Biochemist: How does a small helical protein grip a surface where arginines and aspartates surround a few hydrophobic side chains? That is the problem for this 64-residue minibinder, whose target is an AHH domain-containing protein from Sphingomonadaceae.

The target sequence is: MMRFSMINRKNDVGYVPGFQRHHLIPLQAASIAEIRKPLDAMGRGGFDFDNFVTNGVLLPSDEHLALKTGHPLHRGPHPRYNELVIERLLLIIRLSKQINEEVQRKVFFRLRIGLLQSTLRKALIGSPLPVFRLNKRDPGLSSSDFAELDSCVDALYTATHWPPVKSQDLT

The starting binder is: MSLKYFLYIQIAKQQEAADSLYEQRDENEGSKEAEVYERAYDIANEANEDIEDELLDMLDEVEQ

A model of the two together, with the target as the first chain:
Amino acid sequence: MMRFSMINRKNDVGYVPGFQRHHLIPLQAASIAEIRKPLDAMGRGGFDFDNFVTNGVLLPSDEHLALKTGHPLHRGPHPRYNELVIERLLLIIRLSKQINEEVQRKVFFRLRIGLLQSTLRKALIGSPLPVFRLNKRDPGLSSSDFAELDSCVDALYTATHWPPVKSQDLT
Amino acid sequence: MSLKYFLYIQIAKQQEAADSLYEQRDENEGSKEAEVYERAYDIANEANEDIEDELLDMLDEVEQ
């Protein structure tokens, strides 16, 4: 597993100054028992906040670099982003309760969380242009609201879910 | 609750404490105090990342 501590450290070869390591699923989700307990129960080989390959992305922490790269500025709190992710995790947990067999439920968790992580990564740094901004000081900030990210995640989940889920099961 | 998840919660609290300095920066935008808060945020954020990385690396080695 490639941990966050292995990425972009100040003394490492290939260090890129002016970038921060962003958790796609924020650590703040661990403070919510309804989220923490199922994630912790998955055990070894399950979900890990500290896995950079699955849960990490480098984002510019400098306004000039954000403008130059076209990637979202990552500096200070992003509470609206965190709320959207937490809401999606709670939905995944609600859907998982419809799965009685433990192995199937764990596979469902991993697939849906992985889909969420992939969707968030594409929304932040997807080529050619990211559509979602984290910080009000971002020089690339558009008038797009967080409802567009939420709709994008829902559409992707509906299109790629397994097993098939009716729209009413997503409420 | 596992020790790993206990540490995730503490790390999130430390991140929130550093982020509160950035909120103070925003509340003081346009003044000299904003620069002080932003520098304090940078220092706190860097220190938090170093401590988090070391704690989680050590925990992973012990628990694996």

Structural biologist: Every structure and outcome here is computed, and none is confirmed by experiment. The starting binder has no reliable placement on the target.

Biochemist: What do K32P and N45F do in the first round?

Structural biologist: They are predicted to stabilize the complex, and the variant becomes the running best. In the binder's second helix, F45 rests against target Q20, while P32 makes no lasting contact. The ring may supply useful packing surface, but neither change is tested alone.

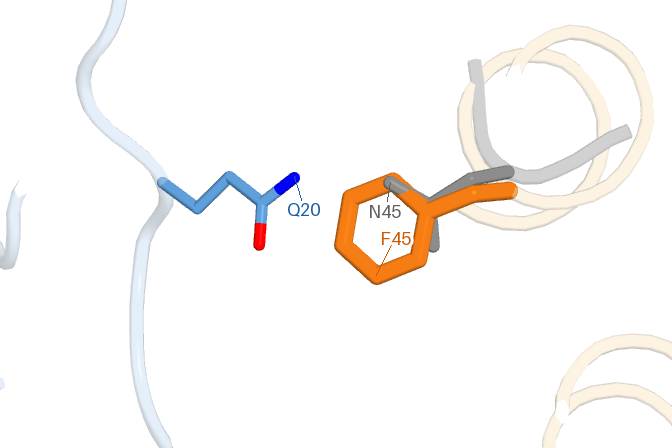
N45F beside target Q20, with the old side chain gray, the new one orange and target residues blue. Each close-up shows one of several predicted models, with close polar atoms joined by dashes; the discussion ignores those that don't recur across predictions.

Biochemist: What about Y5H and Y22E, in the first helix?

Structural biologist: That pair comes out far behind in the prediction, with no dependable pose. In the running best, binder Y5 packs against target R36, L39, D40 and F49, while binder Y22 covers target R75, G76 and P77 and hydrogen-bonds to R137. Smaller, more polar replacements probably cover these patches poorly.

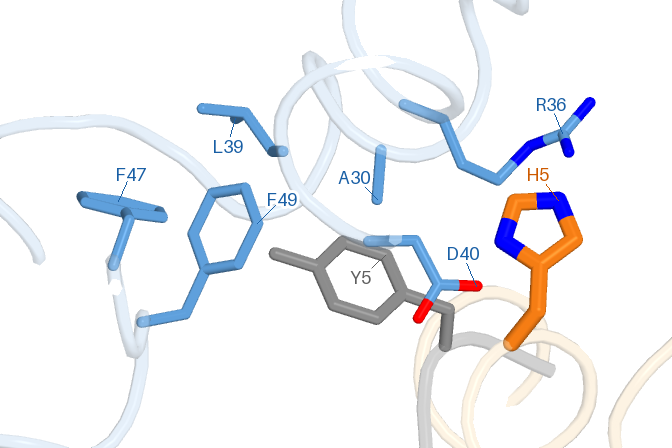
Y5H with target A30, R36, L39, D40, F47 and F49.

Biochemist: And I11V with Y22H?

Structural biologist: They are predicted to destabilize the complex greatly, leaving its arrangement uncertain. Valine shortens the side chain that touches target L27, and histidine offers a smaller ring to the target's R75–P77 loop. Either loss could matter.

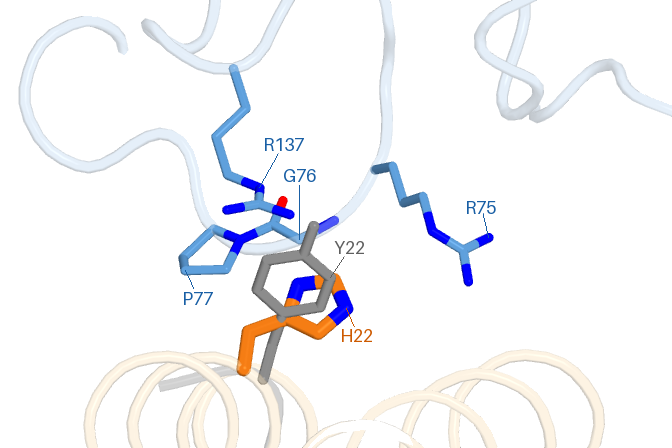
Y22H with target R75, G76, P77 and R137.

Biochemist: How do E23D and F45L fare?

Structural biologist: The prediction puts them far behind, without a settled placement. Binder E23 only grazes target P77, whereas binder F45 lies against target Q20. Losing the flat ring is a plausible cause, though the shortened acid may contribute.

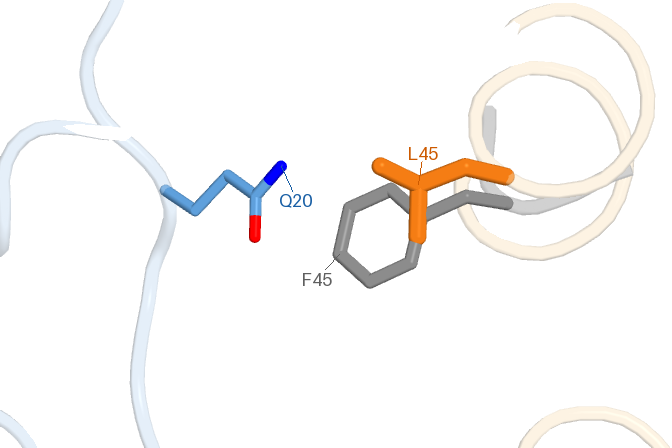
F45L beside target Q20.

Biochemist: What happens with N48D and E63Q?

Structural biologist: This round comes out far ahead in the prediction, and both changes are kept. Binder position 48 has no steady contact before or after. Near the end of the second helix, Q63 packs against target R3 and hydrogen-bonds to R3 and D50, whereas E63 holds nothing steadily. A neutral amide may suit that mixed-charge spot. Elsewhere, the first helix gains contacts while the binder loses salt bridges, so the cause may not be local.

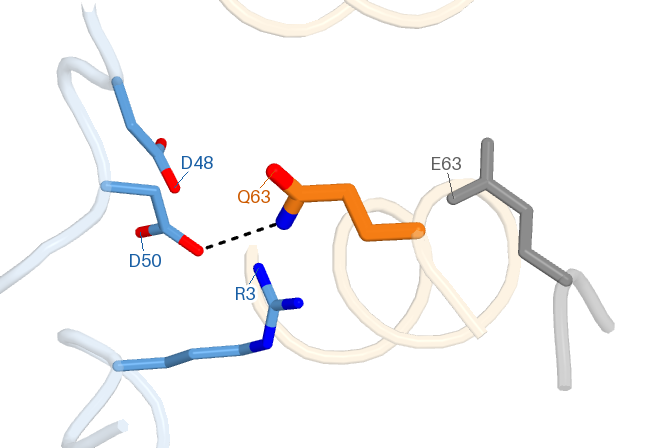
E63Q with target R3, D48 and D50.

Biochemist: Where do Y8E and E23I lead?

Structural biologist: To a large predicted destabilization and no trustworthy pose. Binder Y8 packs against target L27 and F49 and hydrogen-bonds to target D48. Glutamate removes the ring and would probably repel that aspartate. Binder E23 has only its light touch on target P77 to lose.

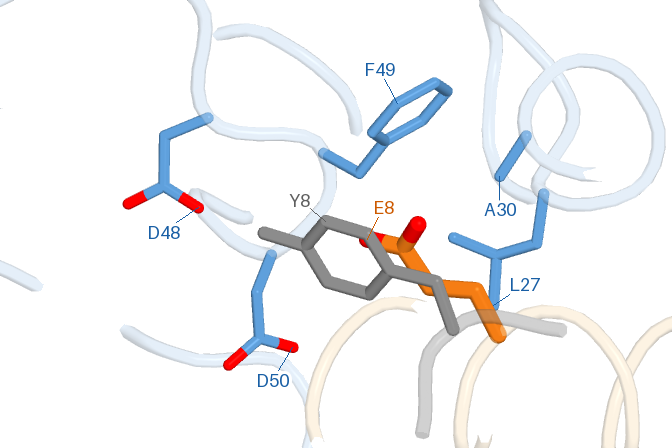
Y8E with target L27, A30, D48, F49 and D50.

Biochemist: And E38Q with Y41M, in the second helix?

Structural biologist: They fall far behind in the prediction. Binder E38 forms salt bridges with target R75 and R137, and neutral Q38 keeps neither. Binder Y41 lies against target R75 and hydrogen-bonds to the G76 backbone, while methionine, lacking the hydroxyl, merely brushes R75.

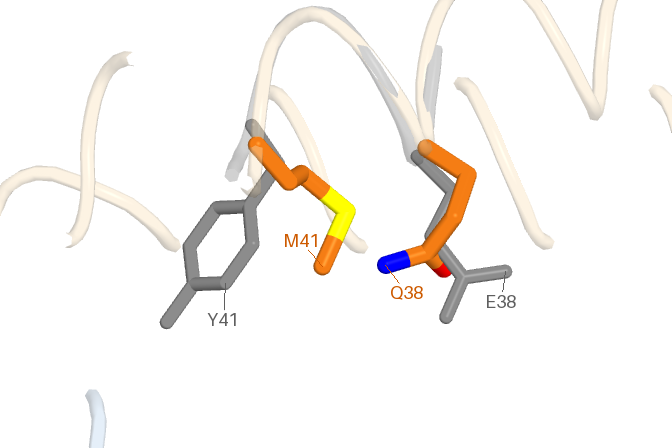
Close-up of binder changes E38Q and Y41M.

Biochemist: What do R25K and L56Y do?

Structural biologist: They are predicted to destabilize the complex severely, and the binder cannot be placed reliably. Lysine retains the positive charge that binder R25 holds near target R137. Binder L56 sits against target F4 and S5, where tyrosine may be too bulky.

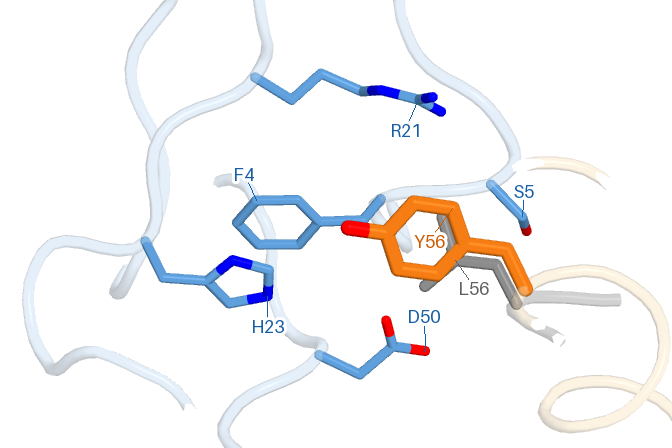
L56Y with target F4, S5, R21, H23 and D50.

Biochemist: How about R25E and D42E?

Structural biologist: That variant comes out far behind in the prediction. Binder E25 replaces a like-charge encounter with salt bridges to target R75 and R137. However, binder E38 loses its bridges to both, and the lengthened E42 loses the one D42 makes to R75. The acids may be competing for the same arginines.

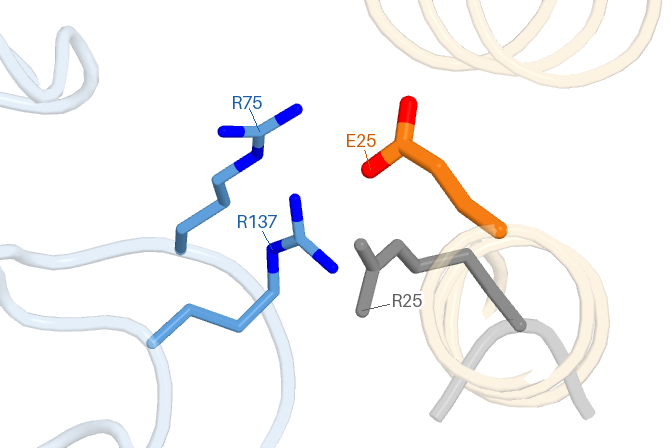
R25E with target R75 and R137.

Biochemist: What is the effect of Y41H and E52W?

Structural biologist: They are predicted to destabilize the complex sharply, and no clear pose emerges. Histidine may be too short to reproduce the hydrogen bond from binder Y41 to the target's G76 backbone. Tryptophan cannot form the salt bridge that binder E52 makes with target R21.

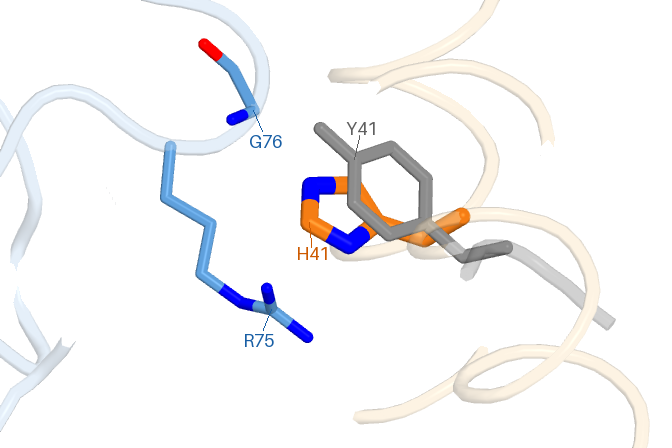
Y41H with target R75 and G76.

Biochemist: What follows from A12S and E16M?

Structural biologist: Strong destabilization is predicted. Binder S12 keeps alanine's contact with target L27 and trades packing against Q28 for a hydrogen bond to its backbone. Binder M16 loses glutamate's hydrogen bond and packing with target Q28, and binder S2 lets go of target D40. The new bond apparently cannot compensate.

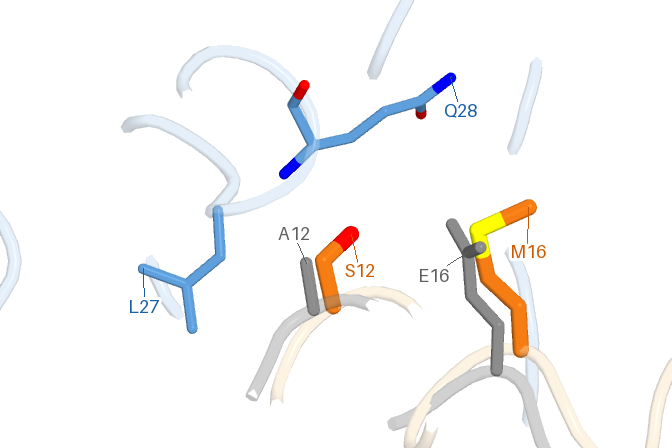
A12S and E16M with target L27 and Q28.

Biochemist: And Y22Q with E49D?

Structural biologist: They land far behind the running best in the prediction, with the placement in doubt. Binder Y22 spans the target's R75–P77 loop and at this stage hydrogen-bonds to target N135. Binder E49 has no persistent contact to lose, so the missing ring seems the likelier cause.

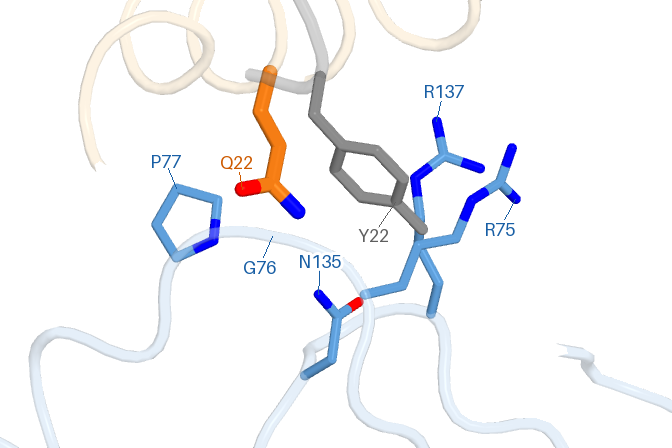
Y22Q with target R75, G76, P77, N135 and R137.

Biochemist: How do Y5M and E16V compare?

Structural biologist: They come out behind in the prediction. Binder M5 retains tyrosine's packing against target R36, L39, D40 and F49 but misses A30, so a flexible hydrophobic chain may partly stand in for the ring. Binder V16 only skims target Q28, and its side chain cannot hydrogen-bond as glutamate does.

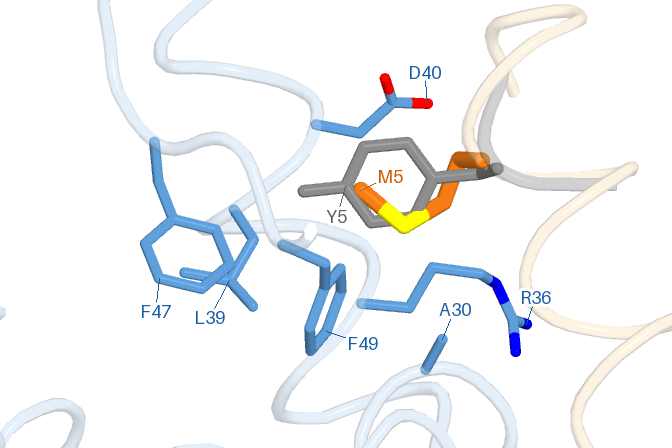
Y5M with target A30, R36, L39, D40, F47 and F49.

Biochemist: What about Y8W and R25V?

Structural biologist: The pair is predicted to destabilize the complex greatly. Binder W8 still meets target L27 and F49, but rests against target D48 without tyrosine's hydrogen bond. Binder V25 removes the positive charge near target R137, yet hardly reaches that residue. Binder Q15 and E16 also lose hydrogen bonds, perhaps because the larger ring nudges the helix.

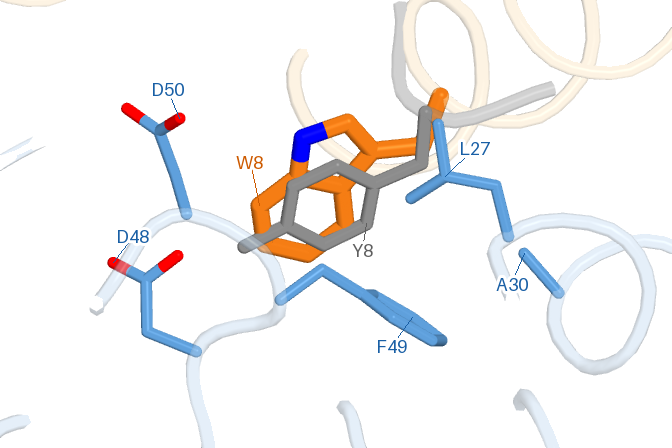
Y8W with target L27, A30, D48, F49 and D50.

Biochemist: And R25Y with M58R?

Structural biologist: This variant comes out ahead in the prediction and becomes the running best. Binder Y25 preserves packing against target R137 without the like charge, and neighbouring binder D26 gains a salt bridge to that arginine. Position 58 makes no lasting contact either way. Being both neutral and large may distinguish tyrosine from lysine, glutamate and valine at position 25, although each comes with a second change.

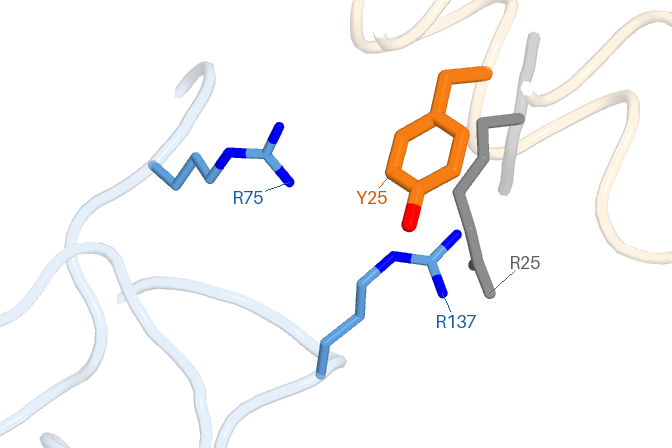
R25Y with target R75 and R137.

Biochemist: What do D19H and Y22H do?

Structural biologist: They come out far behind in the prediction, and the pose shifts. Binder H19 keeps aspartate's contact with target P77 and adds packing against G76 and a hydrogen bond to its backbone. Binder H22, however, touches only target R75, giving up G76, P77 and N135. Further along, binder S2 and K4 release target D40 and D48. Every variant replacing Y22 falls far behind, suggesting that its coverage matters.

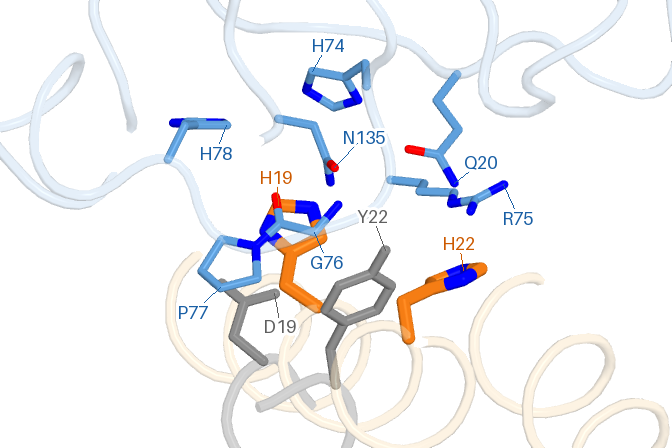
Y22H and D19H with target Q20, H74, R75, G76, P77, H78 and N135.

Biochemist: Which design is best overall?

Structural biologist: The one carrying R25Y, K32P, N45F, N48D, M58R and E63Q, which comes out far ahead of the start in the prediction and has a confidently modelled interface.

Its sequence is: MSLKYFLYIQIAKQQEAADSLYEQYDENEGSPEAEVYERAYDIAFEADEDIEDELLDRLDEVQQ

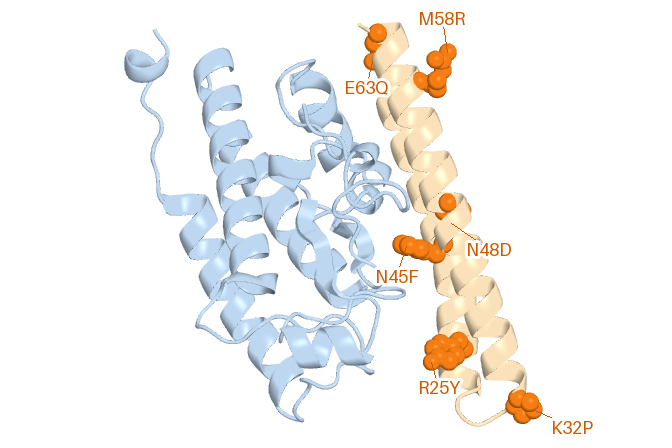
The whole final complex, with the target pale blue, the binder pale orange and side chains that differ from the start as orange spheres.

Biochemist: So what does this target want from a binder?

Structural biologist: The predictions favor aromatic packing bordered by well-placed acids. On the first helix, binder Y5, Y8 and I11 cover the patch around target L27, L39 and F49, with the Y8 hydroxyl reaching target D48. Binder Y22 and Y41 hold the target's R75–P77 loop, binder Y25 lies against target R137, and binder F45 meets target Q20. Acids at binder positions 38 and 42 pair with target R75, 26 and 29 with R137, 49 and 53 with R21, and 57 and 60 with R3. Leucine at 56 and a neutral amide at 63 complete the favored pattern.

The predictions disfavor shrinking the interface rings, adding bulk at 8 or 56, making 16 or 52 hydrophobic, and neutralizing or crowding the acids around target R75. Because the changes always come in pairs, each single-position preference remains an inference.